How does a small helical protein grip a surface that is both charged and greasy? This site, on an archaeal GNAT family N-acetyltransferase, sets acidic loop residues beside a helical patch of methionine, leucine and proline, and a binder has to accommodate both. All structures and outcomes here come from computational predictions judged at the binding interface, not from measurement.

Target sequence: MPDDEKIEIRFVEEWNTSEIIELYRQGNWWKEEWDKMGILPLISGSFLFAVAYSVRQNKAVGMGRVISDGVSDGYIQDLVILKDYRGKGLGKTVLKSLVDESVKRGLSWIGLIAEPDTEDFYRMEGFEIMNGHTPMIYTRW

Starting binder: MNEEIYRSLLRIAKAGLRIAYENRDEPGAEEVMELYYRAFIAARRAEENPLSDESLEEFRRAVEEAVSALEEMLLRR

Predicted starting complex, target first:
Amino acid sequence: MPDDEKIEIRFVEEWNTSEIIELYRQGNWWKEEWDKMGILPLISGSFLFAVAYSVRQNKAVGMGRVISDGVSDGYIQDLVILKDYRGKGLGKTVLKSLVDESVKRGLSWIGLIAEPDTEDFYRMEGFEIMNGHTPMIYTRW
Amino acid sequence: MNEEIYRSLLRIAKAGLRIAYENRDEPGAEEVMELYYRAFIAARRAEENPLSDESLEEFRRAVEEAVSALEEMLLRR
């Protein structure tokens, strides 16, 4: 693990498709049958798309995004850091950048669905469990 | 840099890319989407060089090229 590596958080409208696919794989969210042509529209269609860019490696080593119409509500999704870059507070930095930029752009509610066993990470960053609410997914495709 | 023009061009590019993606099975769609990719690269260069009128003009031309290609693709359906 590089100790002095410079990492920049960048909000982008486009990025190298292969790097983004690798990040989705590390989050276990990539389906191999998925159309790679969807990556650019996903990035450009996000209210905010952040990459954690390693200057030394000249590549994205983390990402996260906000889905929103820009009016009031935003949802944070796809927050992931490459395995070799974990444990250095980079996930916190990306999350904080997404929250701060969302607030700056006028959002007044920011939510997410935390992966199992990650609640404390988000709690330390100002999120609380929404008591009495249940995440649900549609299954009649 | 003229922020109003920049923001307007960005909105146009995003809309055009969405339309190209919705028609991704049409002949030529991949080429059109590559032109929008180039336009977003030009947008980033303009944002990184806000005192450069040339960078904003490059962005405008890239969007124009992508939009023209999209129109041609859709009219040939």

Every change is made in the binder, and each mutant is compared with the parent sequence, the best design up to that point.

Problem: Binder K14 forms a salt bridge with target E13 and touches target S44, while binder F40 lies against target E13, E14, L40 and S44. What do K14Y and F40R do together?

Solution: Predicted affinity decreases sharply. The mutant has no reliable pose, so its contacts are unknown. Losing both a charge pair and a broad packing surface may be responsible.

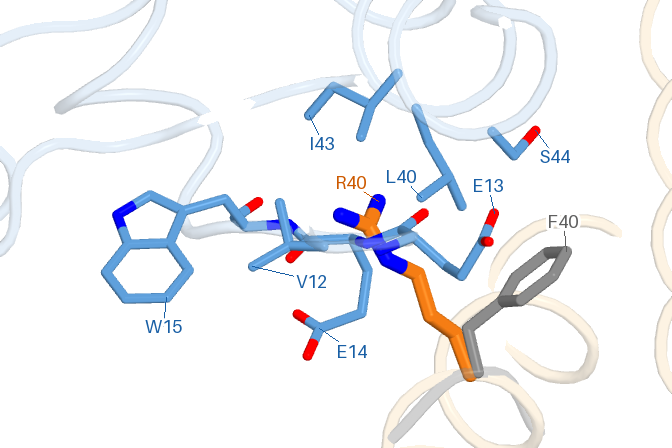
F40R, with the mutant laid onto the parent's pose near target E13, E14, L40 and S44 (old side chain gray, new orange, target blue). These views use one predicted model apiece and draw its polar contacts as dashes; the text goes by what most predictions agree on, which may be fewer bonds.

Problem: Binder E30 rests on target M37. Binder R44 pairs with target E14 but sits near the like-charged target R10. How do E30Y and R44P fare?

Solution: Predicted affinity decreases, and the binder cannot be placed with confidence. Proline cannot keep the salt bridge and may distort the second helix, though the tyrosine could also contribute.

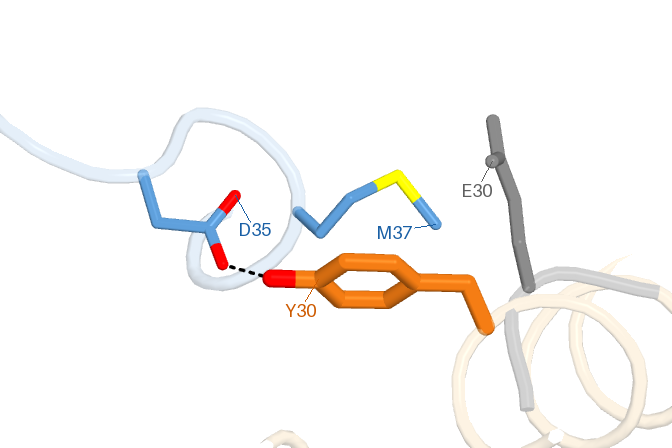
E30Y beside target D35 and M37.

Problem: Binder Y37, in the second helix, packs against target E14 and L40. What follows from Y37Q?

Solution: There is a large increase in predicted affinity. Glutamine keeps both contacts and adds a hydrogen bond to target E14, so a flexible amide probably suits this polar edge better than a ring. This mutant becomes the parent sequence.

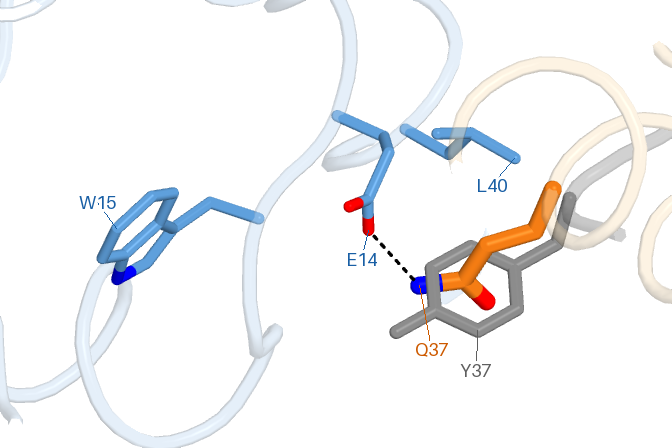
Y37Q with target E14, W15 and L40.

Problem: Binder F40 now touches target E13, E14 and S44. What is the effect of F40L?

Solution: Predicted affinity is essentially unchanged. Leucine reaches the two glutamates but not the serine, suggesting that the ring is dispensable. The parent keeps F40.

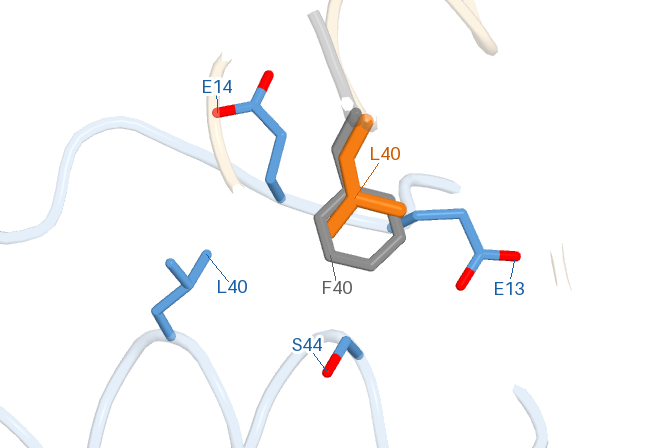
F40L among target E13, E14, L40 and S44.

Problem: Binder M33 covers target M37 and P41, and binder A43 has no steady partner. What about M33L with A43R?

Solution: Predicted affinity decreases steeply. Leucine holds only target M37 and arginine just grazes target E13, although binder F40 gains contact with target L40. Methionine's longer reach may be what is missed.

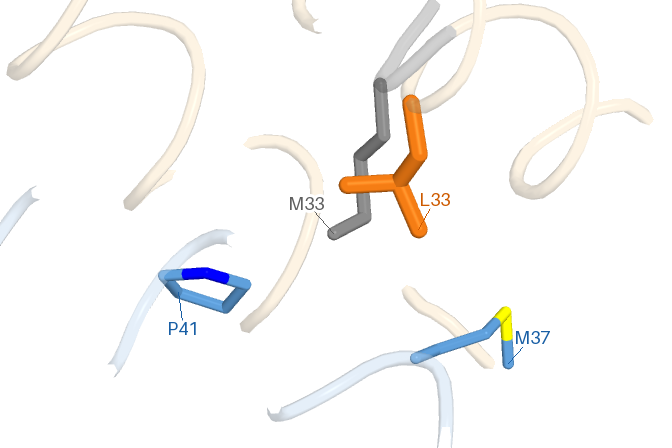
M33L beside target M37 and P41.

Problem: Binder L17, in the first helix, sits on target L40 and P41. What happens with its isomer, in L17I?

Solution: A large decrease in predicted affinity follows. Isoleucine keeps both partners, but other contacts shift. Among them, binder M33 gains target L40, while binder L10, Q37 and F40 lose their packing on target E13, E14 and S44, respectively. Branching nearer the backbone may alter how the helices seat.

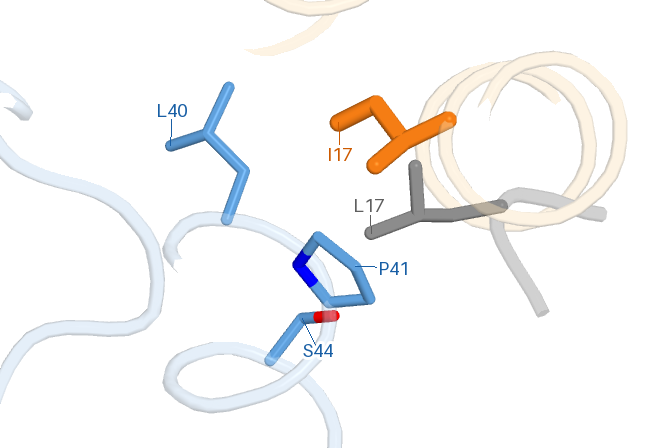
L17I with target L40, P41 and S44.

Problem: Binder L17 contacts target L40 and P41, and binder F40 contacts target E13, E14 and S44. What if L17I and F40L come together?

Solution: Predicted affinity increases, although neither change helps alone. Isoleucine keeps its partners, leucine touches the two glutamates, and binder M33 gains target L40, while binder Q37 stops packing on target E14. Perhaps the smaller residue at 40 lets isoleucine settle. Both changes enter the parent sequence.

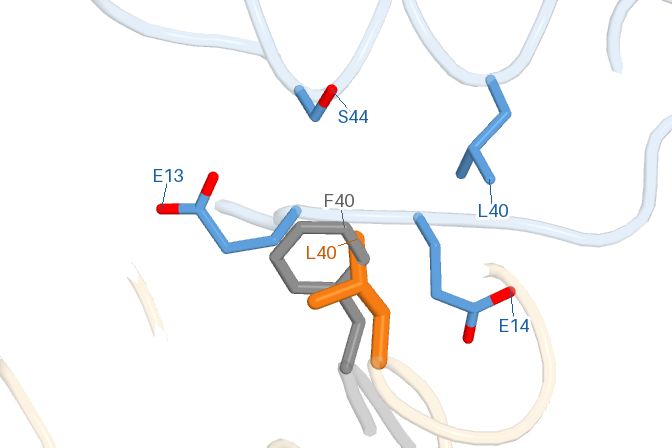
F40L in the double mutant, near target E13, E14, L40 and S44.

Problem: Binder I17 lies on the nonpolar target L40 and P41. What does I17S do?

Solution: Predicted affinity decreases greatly. Serine loses the proline, and binder L40 trades target E13 for target L40. A small polar side chain probably leaves this greasy patch poorly covered.

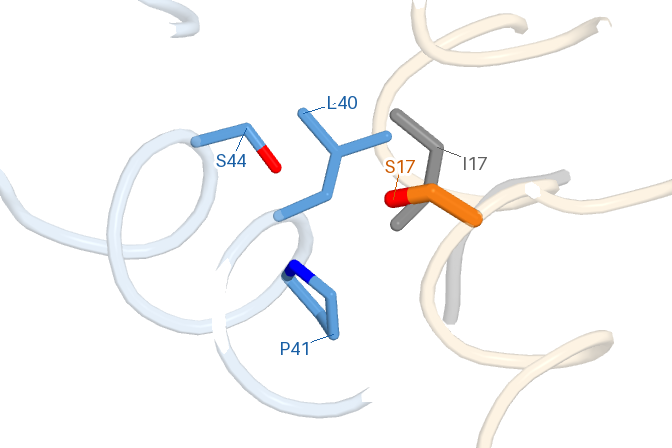
I17S near target L40, P41 and S44.

Problem: Binder E30 only brushes target M37, whereas binder M33 spans target M37, L40 and P41. How does E30L with M33I compare?

Solution: The pair decreases predicted affinity. Leucine packs on target M37, but isoleucine misses target P41. That loss may outweigh the gain, though neither change is tested alone.

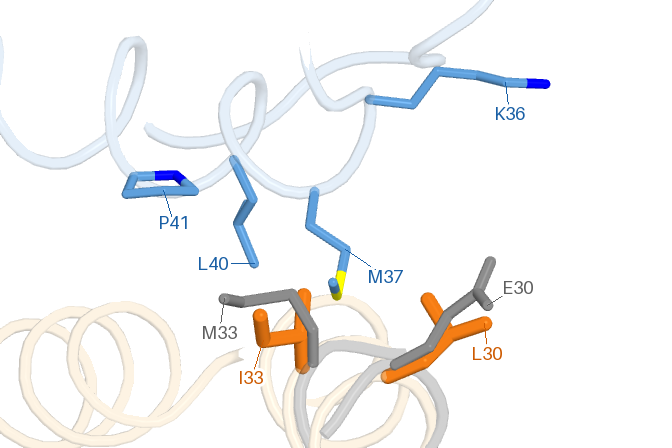
M33I and E30L with target K36, M37, L40 and P41.

Problem: Binder K14 pairs with target E13 and touches target S44, and binder I41 leans on target E14. What comes of K14N and I41Y?

Solution: Predicted affinity shows a large decrease. Asparagine retains only the serine, and tyrosine scarcely meets target E14. The missing salt bridge is a likely cause, possibly along with poorer packing.

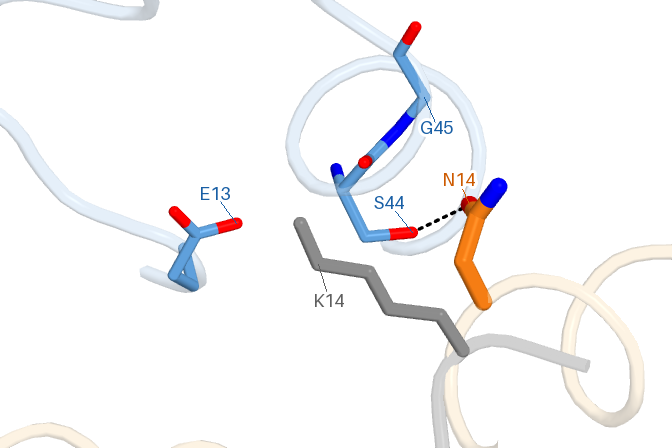
K14N beside target E13, S44 and G45.

Problem: Binder L10 packs against target E13, and binder R24, in the loop between the helices, against target M37. What do L10T and R24Q bring?

Solution: They decrease predicted affinity substantially. Glutamine keeps its contact, but threonine hardly reaches target E13. Binder Q37 also loses a hydrogen bond that the parent makes to the target W15 backbone, and binder R44 its salt bridge to target E14, suggesting a loosened hold on the acidic loop.

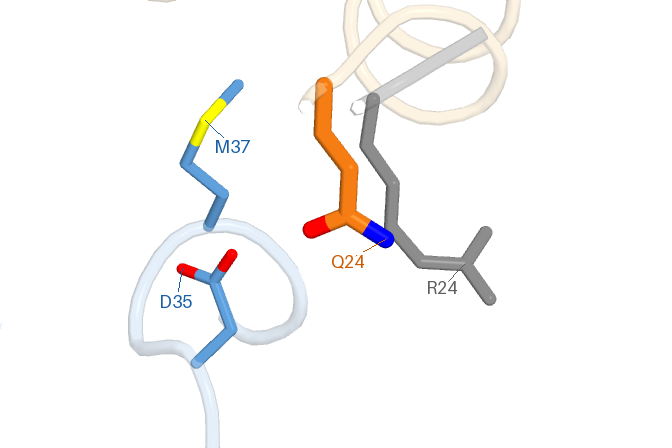
R24Q near target D35 and M37.

Problem: Binder R24 rests against target M37. What happens when R24G removes its side chain?

Solution: Predicted affinity decreases. Glycine makes only faint contact, and binder A29 now packs on that methionine. Arginine's long side chain probably gives better cover, and glycine may also slacken the loop.

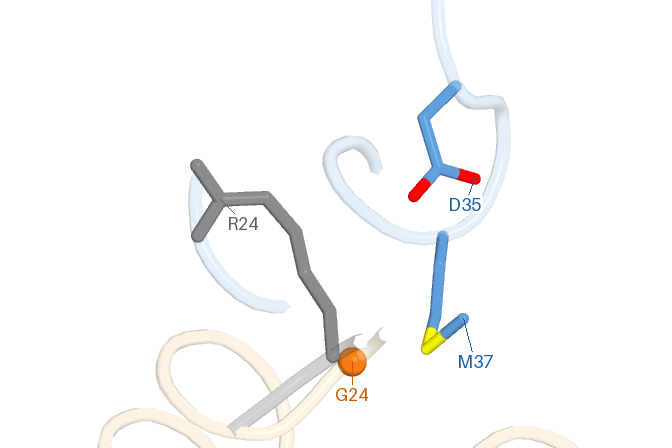
R24G near target D35 and M37.

Problem: Binder Q37 hydrogen-bonds to target E14 and the W15 backbone and touches target L40, while binder I41 packs on target E14. How do Q37N and I41N fare?

Solution: The decrease in predicted affinity is large. Binder N37 still touches the leucine but makes neither hydrogen bond, and N41 is almost out of contact. An amide one carbon shorter apparently cannot reach, though both changes may contribute.

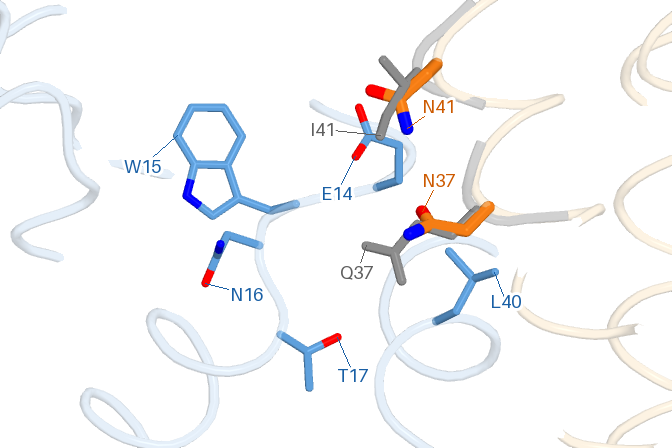
Q37N and I41N with target E14, W15, N16, T17 and L40.

Problem: Binder K14 has target E13 and S44 as partners, and binder A29 lightly touches target M37. What results from K14F and A29E?

Solution: Predicted affinity decreases heavily. Both new residues pack on those partners, but the salt bridge disappears, binder E47 lies near target E13, and binder L10, R24 and M33 each lose a contact. Packing seems a poor substitute for positive charge here.

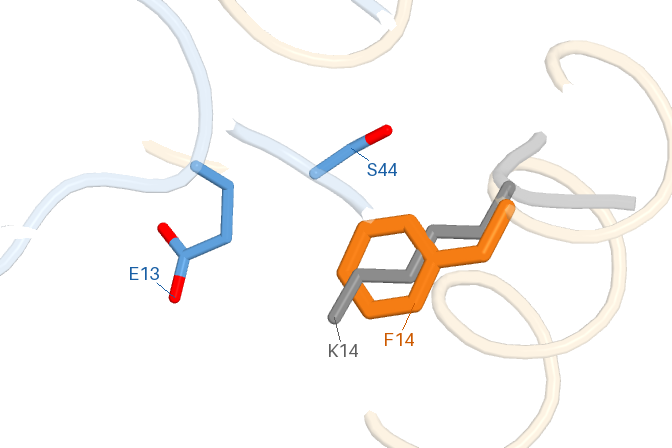
K14F beside target E13 and S44.

Problem: Binder R24 and M33 both touch target M37, and M33 also covers target L40 and P41. What about R24Q with M33F?

Solution: This mutant has a large decrease in predicted affinity. Glutamine merely skims target D35 and M37, and phenylalanine misses target L40. A rigid ring may follow this surface less well than methionine, but the loop change could matter too.

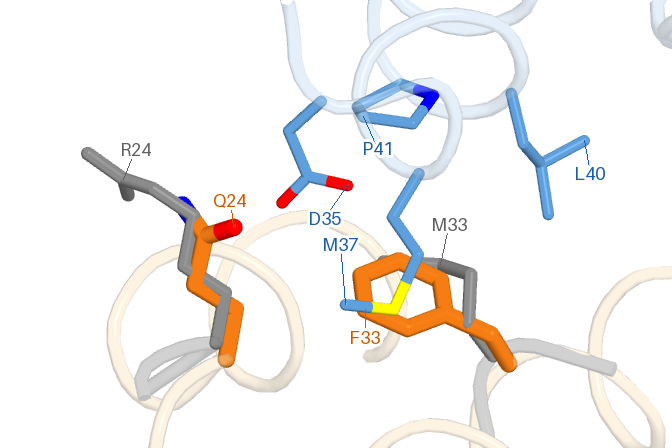
M33F and R24Q with target D35, M37, L40 and P41.

Problem: Binder I17 packs on target L40 and P41, and binder E30 grazes target M37. What do I17L and E30R do?

Solution: Predicted affinity decreases. Leucine keeps both partners and arginine packs on target M37, but binder R24, M33 and L40 each lose a contact. This fits the idea that isoleucine at 17 works with leucine at 40, although arginine may share responsibility.

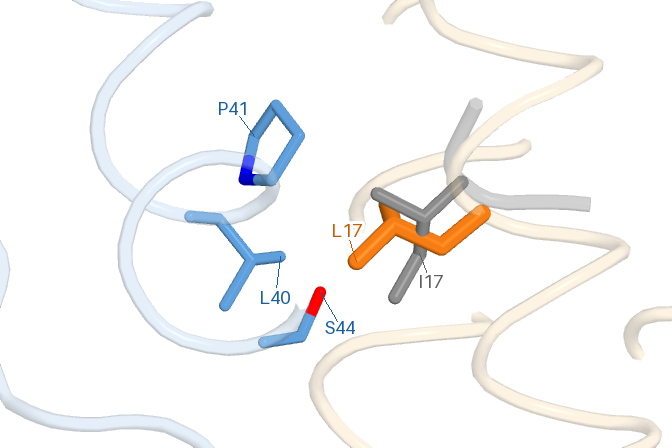
I17L with target L40, P41 and S44.

The best design carries Y37Q, L17I and F40L, with a confidently modelled interface and a large increase in predicted affinity over the start.

Final binder: MNEEIYRSLLRIAKAGIRIAYENRDEPGAEEVMELYQRALIAARRAEENPLSDESLEEFRRAVEEAVSALEEMLLRR

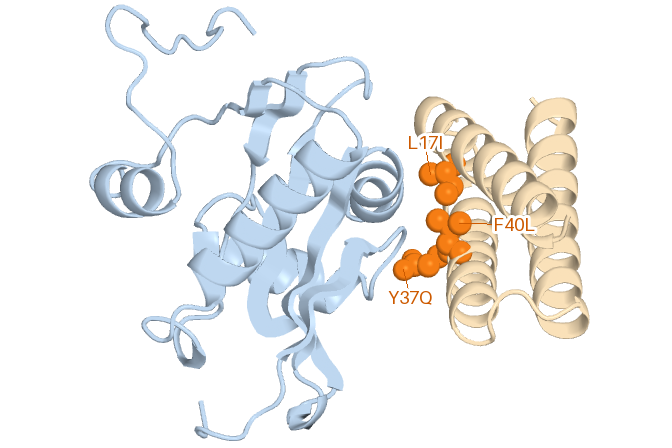
The final complex, with the target pale blue, the binder pale orange and the changed side chains as orange spheres.

At the target's acidic loop, the predictions favor glutamine at binder position 37, long enough to hydrogen-bond to target E14 and the W15 backbone. They also favor keeping positive charges at binder 14 and 44 and nonpolar packing at 10 and 41, though these positions were changed only alongside others.

Over target M37, L40 and P41, they favor a flexible methionine at binder 33, arginine at 24, and isoleucine at 17 provided that binder 40 is leucine. Binder Y21 also covers this patch but was never varied. The predictions disfavor a small polar residue at 17 and glycine at 24, and, less directly, shortening the amide at 37 or giving up either salt bridge.